Mutating an antibody Fv against a Desulfobulbaceae BRCT domain

The surface this antibody covers is built around the target's C-terminal helix and the short tail that follows it, together with a neighbouring proline-bearing loop, a strand and the end of a second helix. The target is a BRCA1 C Terminus (BRCT) domain-containing protein from Desulfobulbaceae. Every structure and effect described here is a computed prediction, and nothing has been measured in a lab.

Target sequence: MSLTEYFANSENREMIASLLDLGLTIETVVQGNSENNPLEGAIFLFTGSLSQMSRNEAKQLVKDLGGRVVSGLSKKVTHLVAGEKAGSKLKKAAELGVTVVDESAFLRIVGRT

Starting design: VH: QVQLLESGAELARPGASVKLSCKASGYTFPNYAFQWVRQRPGQGLEWIGAIYPGNGETRYSQKFKGKATLTADTSSSTASMQLSSLASEDSAVYYCARAGPGFLYWGQGTSVTVSS VL: DIQMTQSPSSLSASLGGKVTITCKANQDVSNFVAWYQHKPGKGPRLLIYYANALASGISSRFSGSGSGRDYSFSISNLEPEDAATYYCLQDENDPPTFGGGTKLEIK

Predicted structure:
């Protein structure tokens, strides 16, 4: 059984959660070893292009800080990183109460500057 | 765990120079900018400058150009600030901080006292 | 340089209460405002970044709001450990500049 098949089963995931009450979490052990998660709970969506880095570099910076990156706008998005874009995503983000940041704000949030 | 450990207290005479250090651990040192901030006795916080160790780029408050020099040594994971031509108004507590987000992790502060 | 006018410079409040501190910039800072707690003998602690985002590990009793030039920071359900000096910081434009600070006493 591959790890992928093992974790596809919801009963196996629930059993792993029970074992975590014994002081070991697969996710906690991975996260707890010499790392920082200052963006834990933050959910980023990128739209448009960035001038200072590739989109993949930007996504990796978020992940290195414990944040998550998604591909679609929803109320769960905490940060919409807006490159050179105008239009419906910015309007919809405002309607959903999603914080919009430009590239310079993003760079400060991830500690590039 | 991210930690920033600043060097010990400095006592200097007017006109001297001191070098303050900030040793980082618990993260990939070159990936995040360092900020330097001071607090003079009875005063608020004052930004001095920043360095990005990944490429060595620096930014300085105009007030501290010529006074402060920022460097970073990737091999020892240490950011440093040299303060030159010390005067009594340079007596303060000096902090290093790592960016991302904001000034997120701070050292404990290094006291610099300039006395004749 | 951008000036951050922080008010009040000091205040005293009761346990379980709520306080609000403001910072006004002399130009638009586009939500590039953070709030720090500073206690003697320690480095400052980030509470709020980008005007209203709660830093990781910080209690939801702390909150920030505002836009443009006008920013506010609040602490609800005050605890004894909240006694400290609080600073806003703008970093829209170099140099980043702090407000003058607010010393909070808990009575």
């Amino acid at each position: 059984m591959s790890l992928t098949e093992y974790f596809a089963n919801s009963e196996n995931r629930e059993m792993i959660a029970s074992l975590l009450d014994l002081g070991l979490t697969i996710e906690t052990v991975v996260q707890g070893n010499s790392e920082n998660n200052p963006l834990e709970g933050a959910i980023f969506l990128f739209t448009g292009s960035l001038s200072q880095m590739s989109r993949n570099e930007a996504k990796q910076l978020v992940k290195d800080l414990g944040g998550r990156v998604v591909s679609g706008l929803s109320k769960k998005v905490t940060h919409l990183v807006a490159g050179e874009k105008a239009g419906s995503k910015l309007k919809k983000a405002a309607e959903l109460g999603v914080t919009v940041v430009d590239e310079s704000a993003f760079l400060r949030i991830v500690g590039r500057t | 765990q991210v930690q920033l450990l600043e060097s010990g207290a400095e006592l200097a005479r007017p006109g001297a120079s001191v070098k303050l250090s900030c040793k980082a651990s618990g993260y990939t040192f070159p990936n995040y900018a360092f900020q330097w901030v001071r607090q003079r006795p009875g005063q608020g916080l004052e930004w001095i400058g920043a360095i990005y160790p990944g490429n060595g780029e620096t930014r300085y408050s105009q007030k501290f150009k010529g006074k402060a020099t920022l460097t970073a040594d990737t091999s020892s994971s240490t950011a440093s600030m040299q303060l030159s031509s010390l005067a009594s108004e340079d007596s303060a507590v000096y902090y290093c901080a790592r960016a991302g987000p904001g000034f997120l992790y701070w050292g404990q502060g290094t006291s610099v006292t300039v006395s004749s | 340089d951008i000036q951050m006018t922080q008010s009040p410079s000091s205040l005293s409040a009761s346990l379980g209460g709520k306080v609000t501190i403001t910072c006004k910039a002399n130009q638009d800072v586009s939500n590039f405002v953070a709030w720090y707690q500073h206690k003697p003998g320690k480095g400052p602690r980030l509470l709020i970044y980008y005007a209203n985002a709660l830093a990781s590990g910080i209690s939801s009793r702390f909150s920030g709001s505002g836009s443009g030039r006008d920013y506010s920071f609040s602490i609800s359900n005050l605890e004894p450990e909240d006694a400290a000096t609080y600073y806003c910081l703008q970093d829209e434009n170099d140099p980043p500049t702090f407000g003058g600070g607010t010393k909070l006493e808990i009575k």

Numbering runs sequentially along each chain and follows no antibody scheme. Binder residues are marked VH or VL, and unmarked residues belong to the target.

Trial 1 is VH A33L + VH R98H + VL F32W + VL S56I. VH Ala33 makes a backbone hydrogen bond with Gly111 and rests on Thr113, while VH Arg98 grazes Asn36, Pro38 and Leu65. VL Phe32 lies against Ser104, Ala105 and Arg108, and VL Ser56 against Pro38. The result is a large predicted loss, so the starting design stays. The variant has no reliable pose, and no single mutation can be blamed.

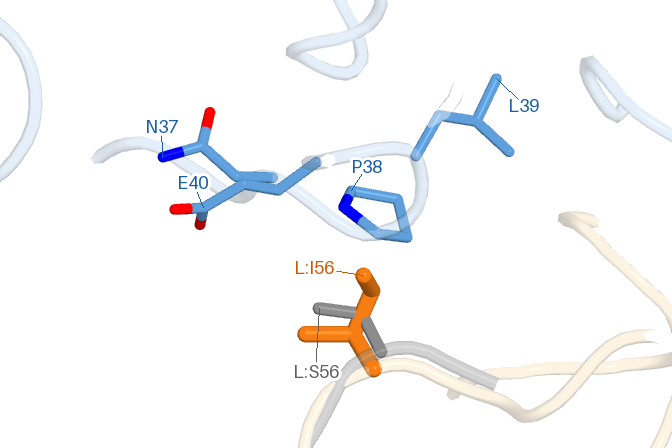
VL S56I laid onto the earlier pose near target Pro38 and Glu40, with the old side chain gray, the new one orange and target residues blue. Only one of the repeated predictions is pictured each time, with dashes for its possible hydrogen bonds; the text counts only contacts that most of the models share.

Trial 2 is VH N31K + VL N52K. VH Asn31, in CDR-H1, only brushes Gly111, and VL Asn52, in CDR-L2, has no lasting contact. Predicted binding is improved, and this becomes the best design so far. VH Lys31 forms a salt bridge with Asp64, while VL Lys52 still finds no partner. The new charge pair is the likelier cause, though the mutations are not tested apart.

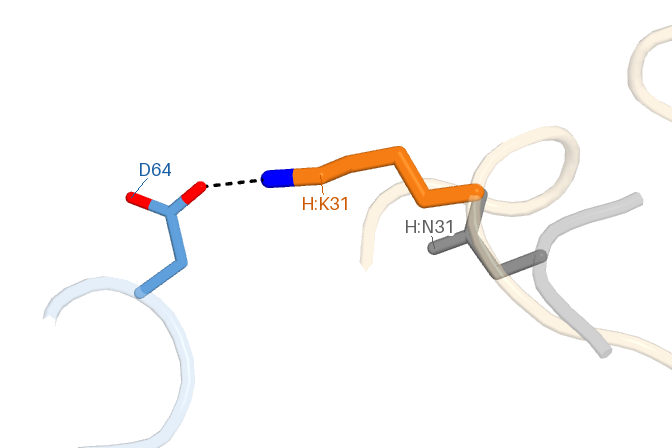
VH N31K with target Asp64.

Trial 3 is VH G100S. This CDR-H3 glycine lightly touches Pro38, Leu65 and the stretch from Arg108 to Gly111. The variant ranks far lower and is dropped. It cannot be placed on the target with confidence. Even serine may be too large for this spot, or the loop may need a backbone shape that only glycine adopts easily.

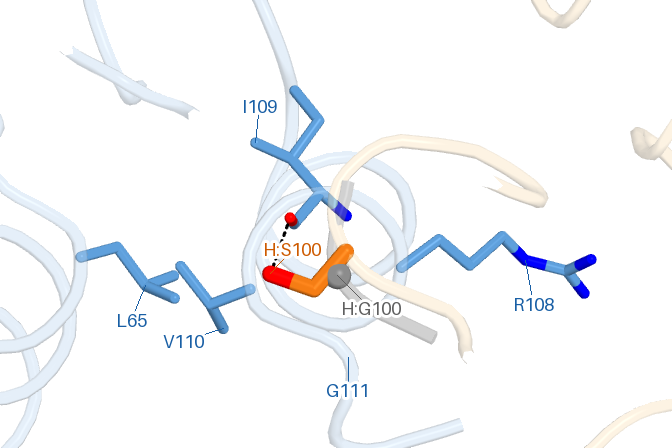
VH G100S with target Leu65 and Arg108 through Gly111.

Trial 4 is VH G100L + VH G102W + VL F32I + VL D91T. All four old residues touch Arg108: the glycines lightly, VL Phe32 by packing, and VL Asp91 through packing, a salt bridge and a backbone hydrogen bond. Predicted binding is sharply reduced, and the set is discarded. No dependable pose emerges. Replacing VH Gly100 could be enough, given trial 3, and removing the arginine's acidic partner may add to the cost.

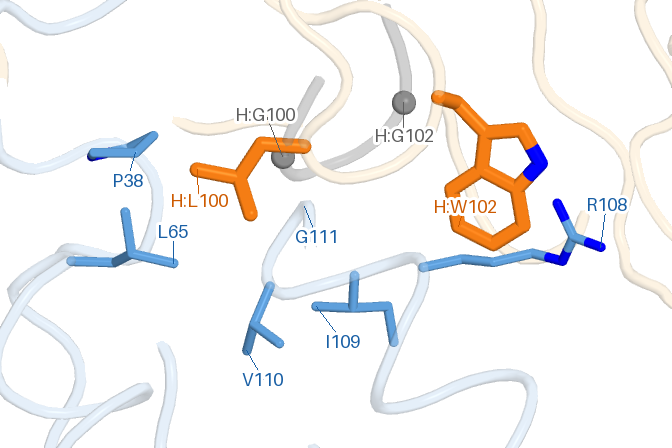
VH G100L + VH G102W laid onto the earlier pose, with target Pro38, Leu65 and Arg108 through Gly111.

Trial 5 is VH A33P + VH E57N + VH L104A + VL E92Y. VH Ala33 bonds to the Gly111 backbone, VH Glu57 has no stable contact, VH Leu104 leans on Pro38, and VL Glu92 skims Arg108. The combination is predicted to impair binding severely and is not kept. Its pose is uncertain. Proline lacks an amide hydrogen and restricts the backbone, so a broken bond to Gly111 is one plausible cause.

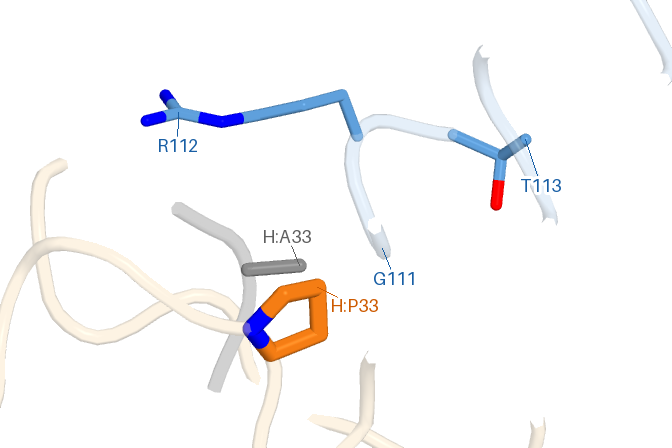
VH A33P with target Gly111, Arg112 and Thr113.

Trial 6 is VH A33E + VL Y49F. The alanine sits against Gly111 and Thr113 in the tail, and VL Tyr49, a framework residue, against Ile109. A large predicted loss rules the pair out, and there is no trustworthy pose to inspect. Glutamate may be repelled by the target's terminal carboxylate, or the tyrosine hydroxyl may matter.

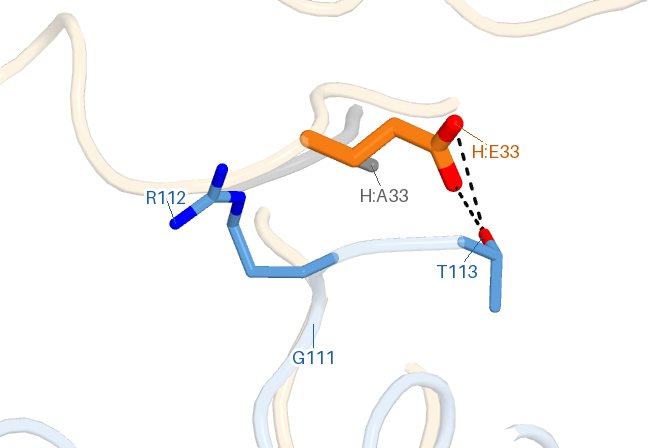
VH A33E with target Gly111, Arg112 and Thr113.

Trial 7 is VH P101W + VL Y50E. VH Pro101 nestles among Pro38, Leu39 and Ile109, and VL Tyr50 covers Thr99, Val101 and Ala105. Predicted binding is essentially unchanged, and neither mutation is adopted. The tryptophan still meets Leu39 and Ile109 and adds hydrogen bonds to the backbones of Pro38 and Ile109, while the glutamate bonds to His79. VL Phe32 loses its packing with Arg108 and VL Ser56 leaves Pro38, so gains and losses may cancel.

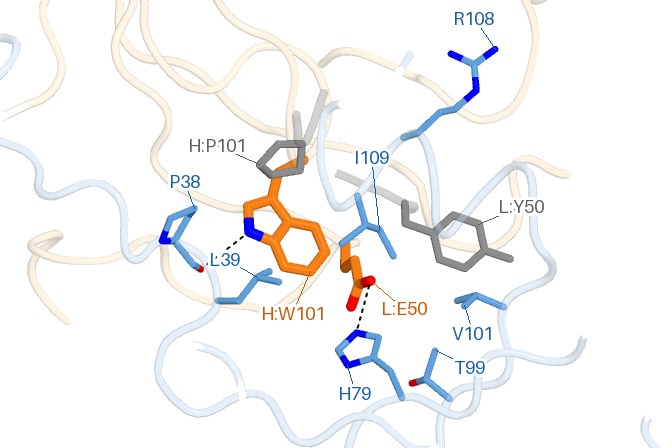
VH P101W + VL Y50E with target Pro38, Leu39, His79 and Ile109.

Trial 8 is VL F32S, in CDR-L1, where the phenyl ring lies over Ser104, Ala105 and Arg108. It brings a large predicted gain and becomes the best design so far. The serine hydrogen-bonds to Arg108, VL Glu92 gains a salt bridge to the same arginine, and VL Tyr50 gains a hydrogen bond to the Val100 backbone. A small polar side chain probably lets Arg108 reach polar partners where the ring crowded it.

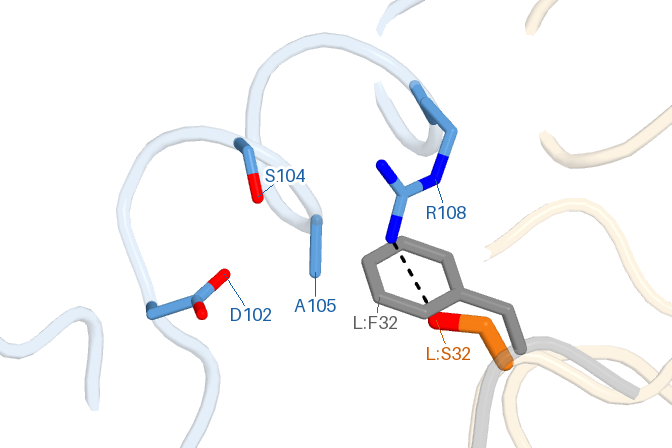
VL F32S with target Ser104, Ala105 and Arg108.

Trial 9 is VH Y32W + VL Y50F. VH Tyr32 contacts Leu65 and Gly111. VL Tyr50 bonds to Val100 and lies across Thr99, Val101, Ala105 and Ile109. The variant ranks lower, so both tyrosines stay. Phenylalanine keeps the packing but cannot make the hydrogen bond, and the salt bridge from VH Lys31 to Asp64 also disappears. These losses seem to outweigh the tryptophan's added contact with Val110 and a new bond from VL Lys52 to Thr99.

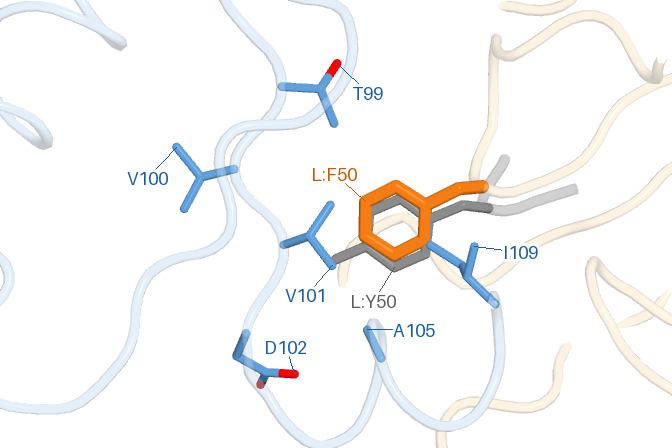
VL Y50F with target Thr99, Val100, Val101, Ala105 and Ile109.

Trial 10 is VH P101V + VL Y50R. The proline touches Pro38, Leu39 and Ile109, and the tyrosine spans the strand at Val100 and the C-terminal helix. Predicted binding is greatly reduced, and both are reverted. The valine trades its packing with Ile109 for a backbone hydrogen bond. The arginine leaves the strand and lands near Arg108, where like charges probably repel. VL Tyr49 also comes off Ile109, and VL Ser56 off Pro38.

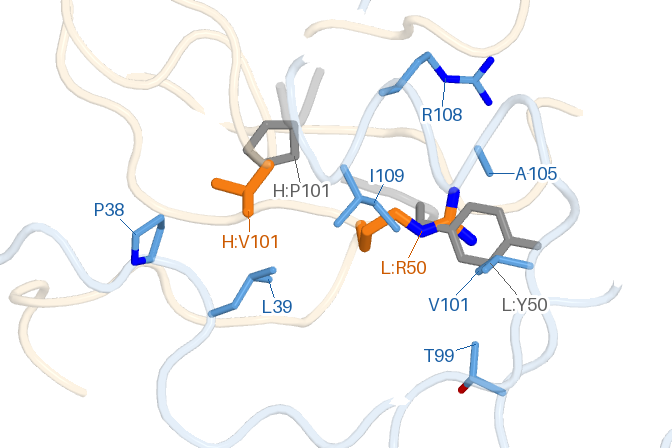
VL Y50R + VH P101V with target Pro38, Leu39, Arg108 and Ile109.

Trial 11 is VH Y52D, replacing a CDR-H2 ring that rests against Arg112. The variant ranks about level, and the tyrosine is retained. Despite its opposite charge, aspartate makes no lasting contact with the arginine. This suggests the ring's packing contributes little at this stage.

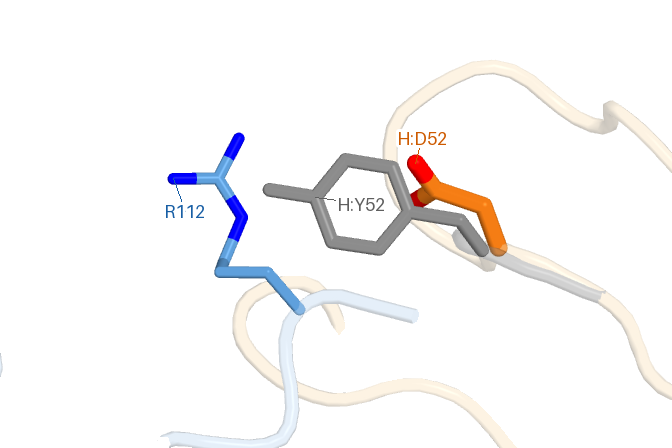
VH Y52D with target Arg112.

Trial 12 is VH G102A + VH L104V, both in CDR-H3. The glycine grazes Arg108 and the leucine presses on Pro38. The pair is predicted to improve binding and is carried forward. The new residues touch those same partners only lightly, but Asn36 gains packing from VH Val2 and VH Tyr27 and a hydrogen bond from VH Arg98. A subtly reshaped CDR-H3 may let VH settle closer to that target loop.

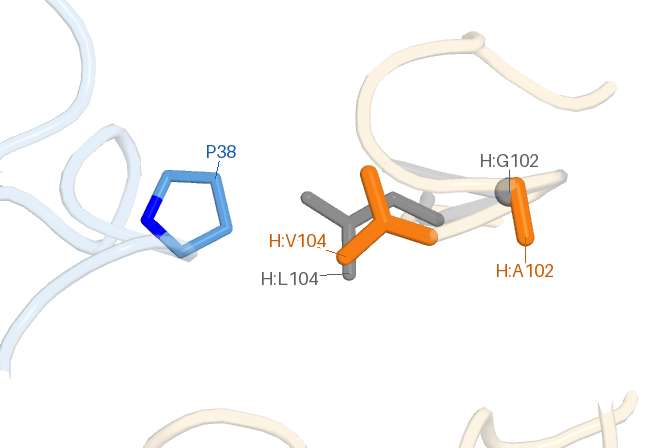
VH L104V + VH G102A with target Pro38.

Trial 13 is VH Y105D + VL Y49Q. VH Tyr105 bonds to the Glu35 backbone and lies on Pro38, and VL Tyr49 now touches Leu39 and His79. The variant ranks far lower and is set aside. The aspartate makes no steady contact, perhaps repelled by Glu35, and the glutamine swaps ring packing for a bond to the Pro38 backbone. VH Tyr27 loses Asn36 and VL Tyr50 loses Val100 and Ala105, suggesting a wider loosening.

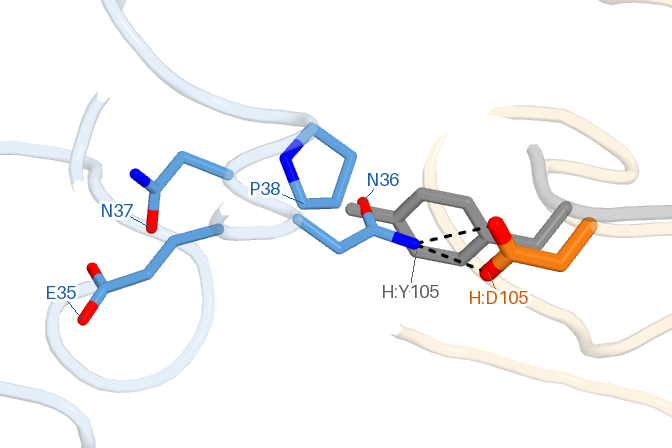
VH Y105D with target Glu35 through Pro38.

Trial 14 is VH G100R + VH V104I. The glycine sits lightly between Pro38, Leu65 and the end of the C-terminal helix, and the valine just reaches Pro38. The predicted loss is large, and neither is kept. No convincing pose remains. Arginine in the glycine's place is a likelier cause than the extra carbon of isoleucine.

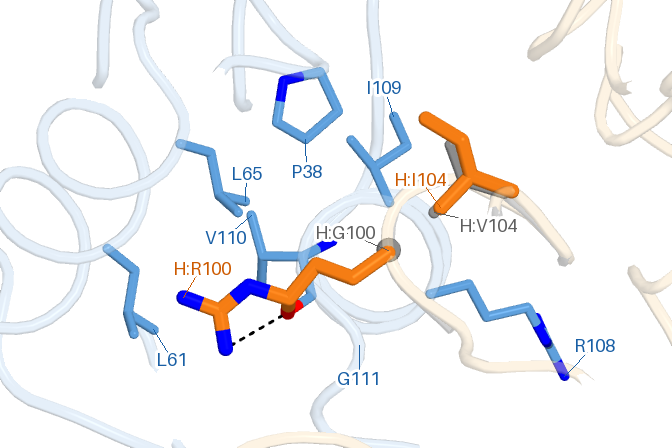
VH G100R + VH V104I with target Pro38, Leu61, Leu65 and Arg108 through Gly111.

Trial 15 is VH G100K + VL Y49R, changing the same glycine and the tyrosine against Leu39 and His79. Predicted binding falls steeply, and the best design so far stands. The pose is again unresolved. Serine, leucine, arginine and lysine at VH position 100 all accompany this result, which points to space or backbone shape more than charge.

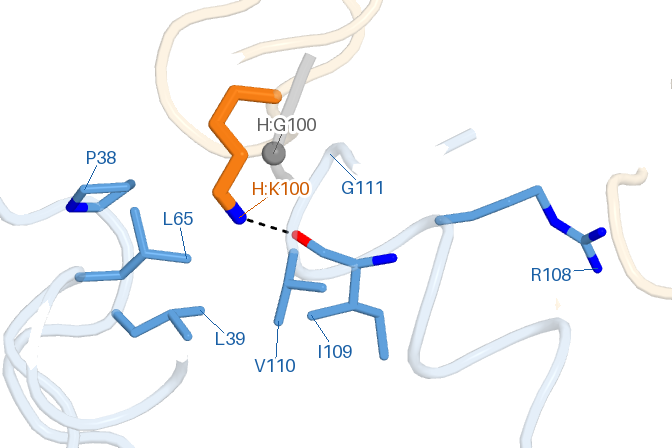
VH G100K with target Pro38, Leu39, Leu65 and Arg108 through Gly111.

Trial 16 is VH A33L + VL A53F + VL A55I + VL E92Y. VH Ala33 holds Gly111 and Thr113, VL Ala53 skims His79, VL Ala55 has no regular contact, and VL Glu92 pairs with Arg108. The variant ranks higher, and all four are carried forward. VL Phe53 spreads over Thr78, His79 and Thr99, and VL Ile55 brushes Pro38. Nearby, VL Lys52 now hydrogen-bonds to Thr99 and VL Ser56 to the Pro38 backbone.

This broader CDR-L2 contact may outweigh what is lost: the VL Glu92 salt bridge, the bond from VH Gln35 to Thr113, and the packing of VH Tyr32 with Gly111 and VH Tyr105 with Pro38. VH Leu33 keeps the alanine's contacts, so it is unlikely to explain trial 1 by itself.

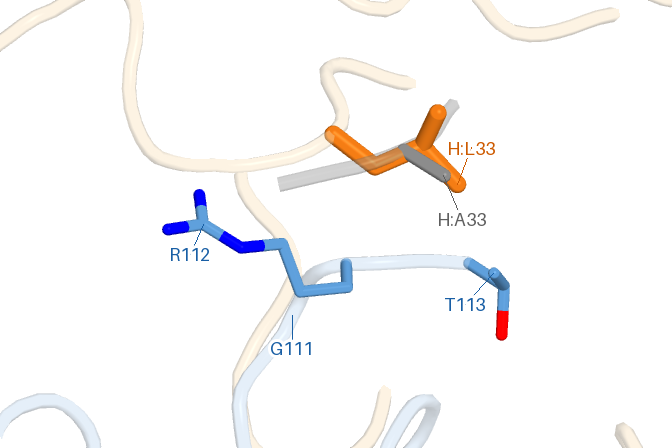
VH A33L with target Gly111, Arg112 and Thr113.

Trial 17 is VH Y105R + VL Y49P. VH Tyr105 rests on Ser34 and bonds to the Glu35 backbone, while VL Tyr49 touches Leu39 and Ile109 and bonds to His79. The pair is predicted to impair binding heavily and is dropped. The arginine forms a salt bridge with Glu35, and VL Phe53 and VL Ile55 gain some packing, but the proline has no steady contact. VH also loses a backbone bond to Ser34 and contacts with Asn36. The new charge pair apparently cannot make up for the two rings.

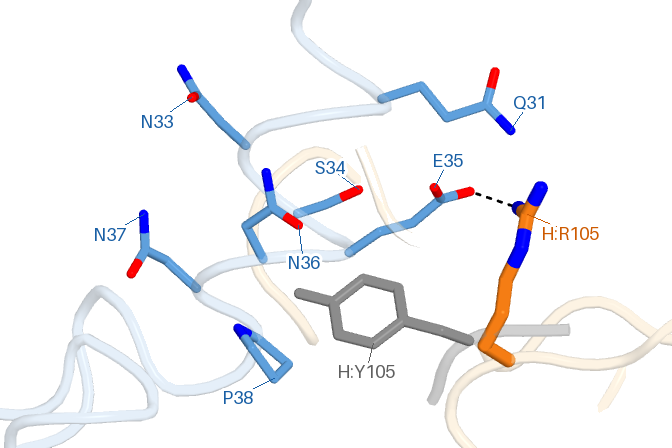
VH Y105R with target Ser34, Glu35, Asn36 and Pro38.

The best design overall comes from trial 16 and ranks far higher than the start. It carries VH N31K + A33L + G102A + L104V and VL F32S + N52K + A53F + A55I + E92Y.

Final design: VH: QVQLLESGAELARPGASVKLSCKASGYTFPKYLFQWVRQRPGQGLEWIGAIYPGNGETRYSQKFKGKATLTADTSSSTASMQLSSLASEDSAVYYCARAGPAFVYWGQGTSVTVSS VL: DIQMTQSPSSLSASLGGKVTITCKANQDVSNSVAWYQHKPGKGPRLLIYYAKFLISGISSRFSGSGSGRDYSFSISNLEPEDAATYYCLQDYNDPPTFGGGTKLEIK

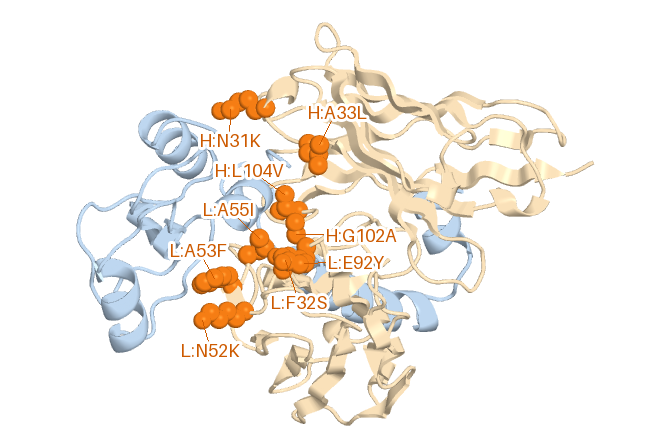
The whole final complex, with the target pale blue, the binder pale orange and side chains that differ from the start as orange spheres.

The predictions favor a CDR-H3 that fits closely between Pro38 and the C-terminal helix, with glycine at VH 100 and a nonpolar residue such as proline at VH 101 against Leu39 and Ile109. They also favor small, polar serine at VL 32 facing Arg108, beside VL Asp91. The glycine and the serine are each supported by a single-mutation trial.

The other preferences come from combined mutations and are less certain. They include tyrosines at VL 49 and VL 50, which both pack and hydrogen-bond, and an aromatic ring at VL 53 near His79. In VH, the higher-ranking designs have lysine at 31 opposite Asp64, alanine or leucine at 33 with its backbone bonded to Gly111, and alanine at 102, valine at 104 and tyrosine at 105, with Arg98 reaching the target's Asn36. The predictions argue against any side chain at VH 100, proline or glutamate at VH 33, a positive charge at VL 50 near Arg108, and giving up the VL 49 and VH 105 rings together.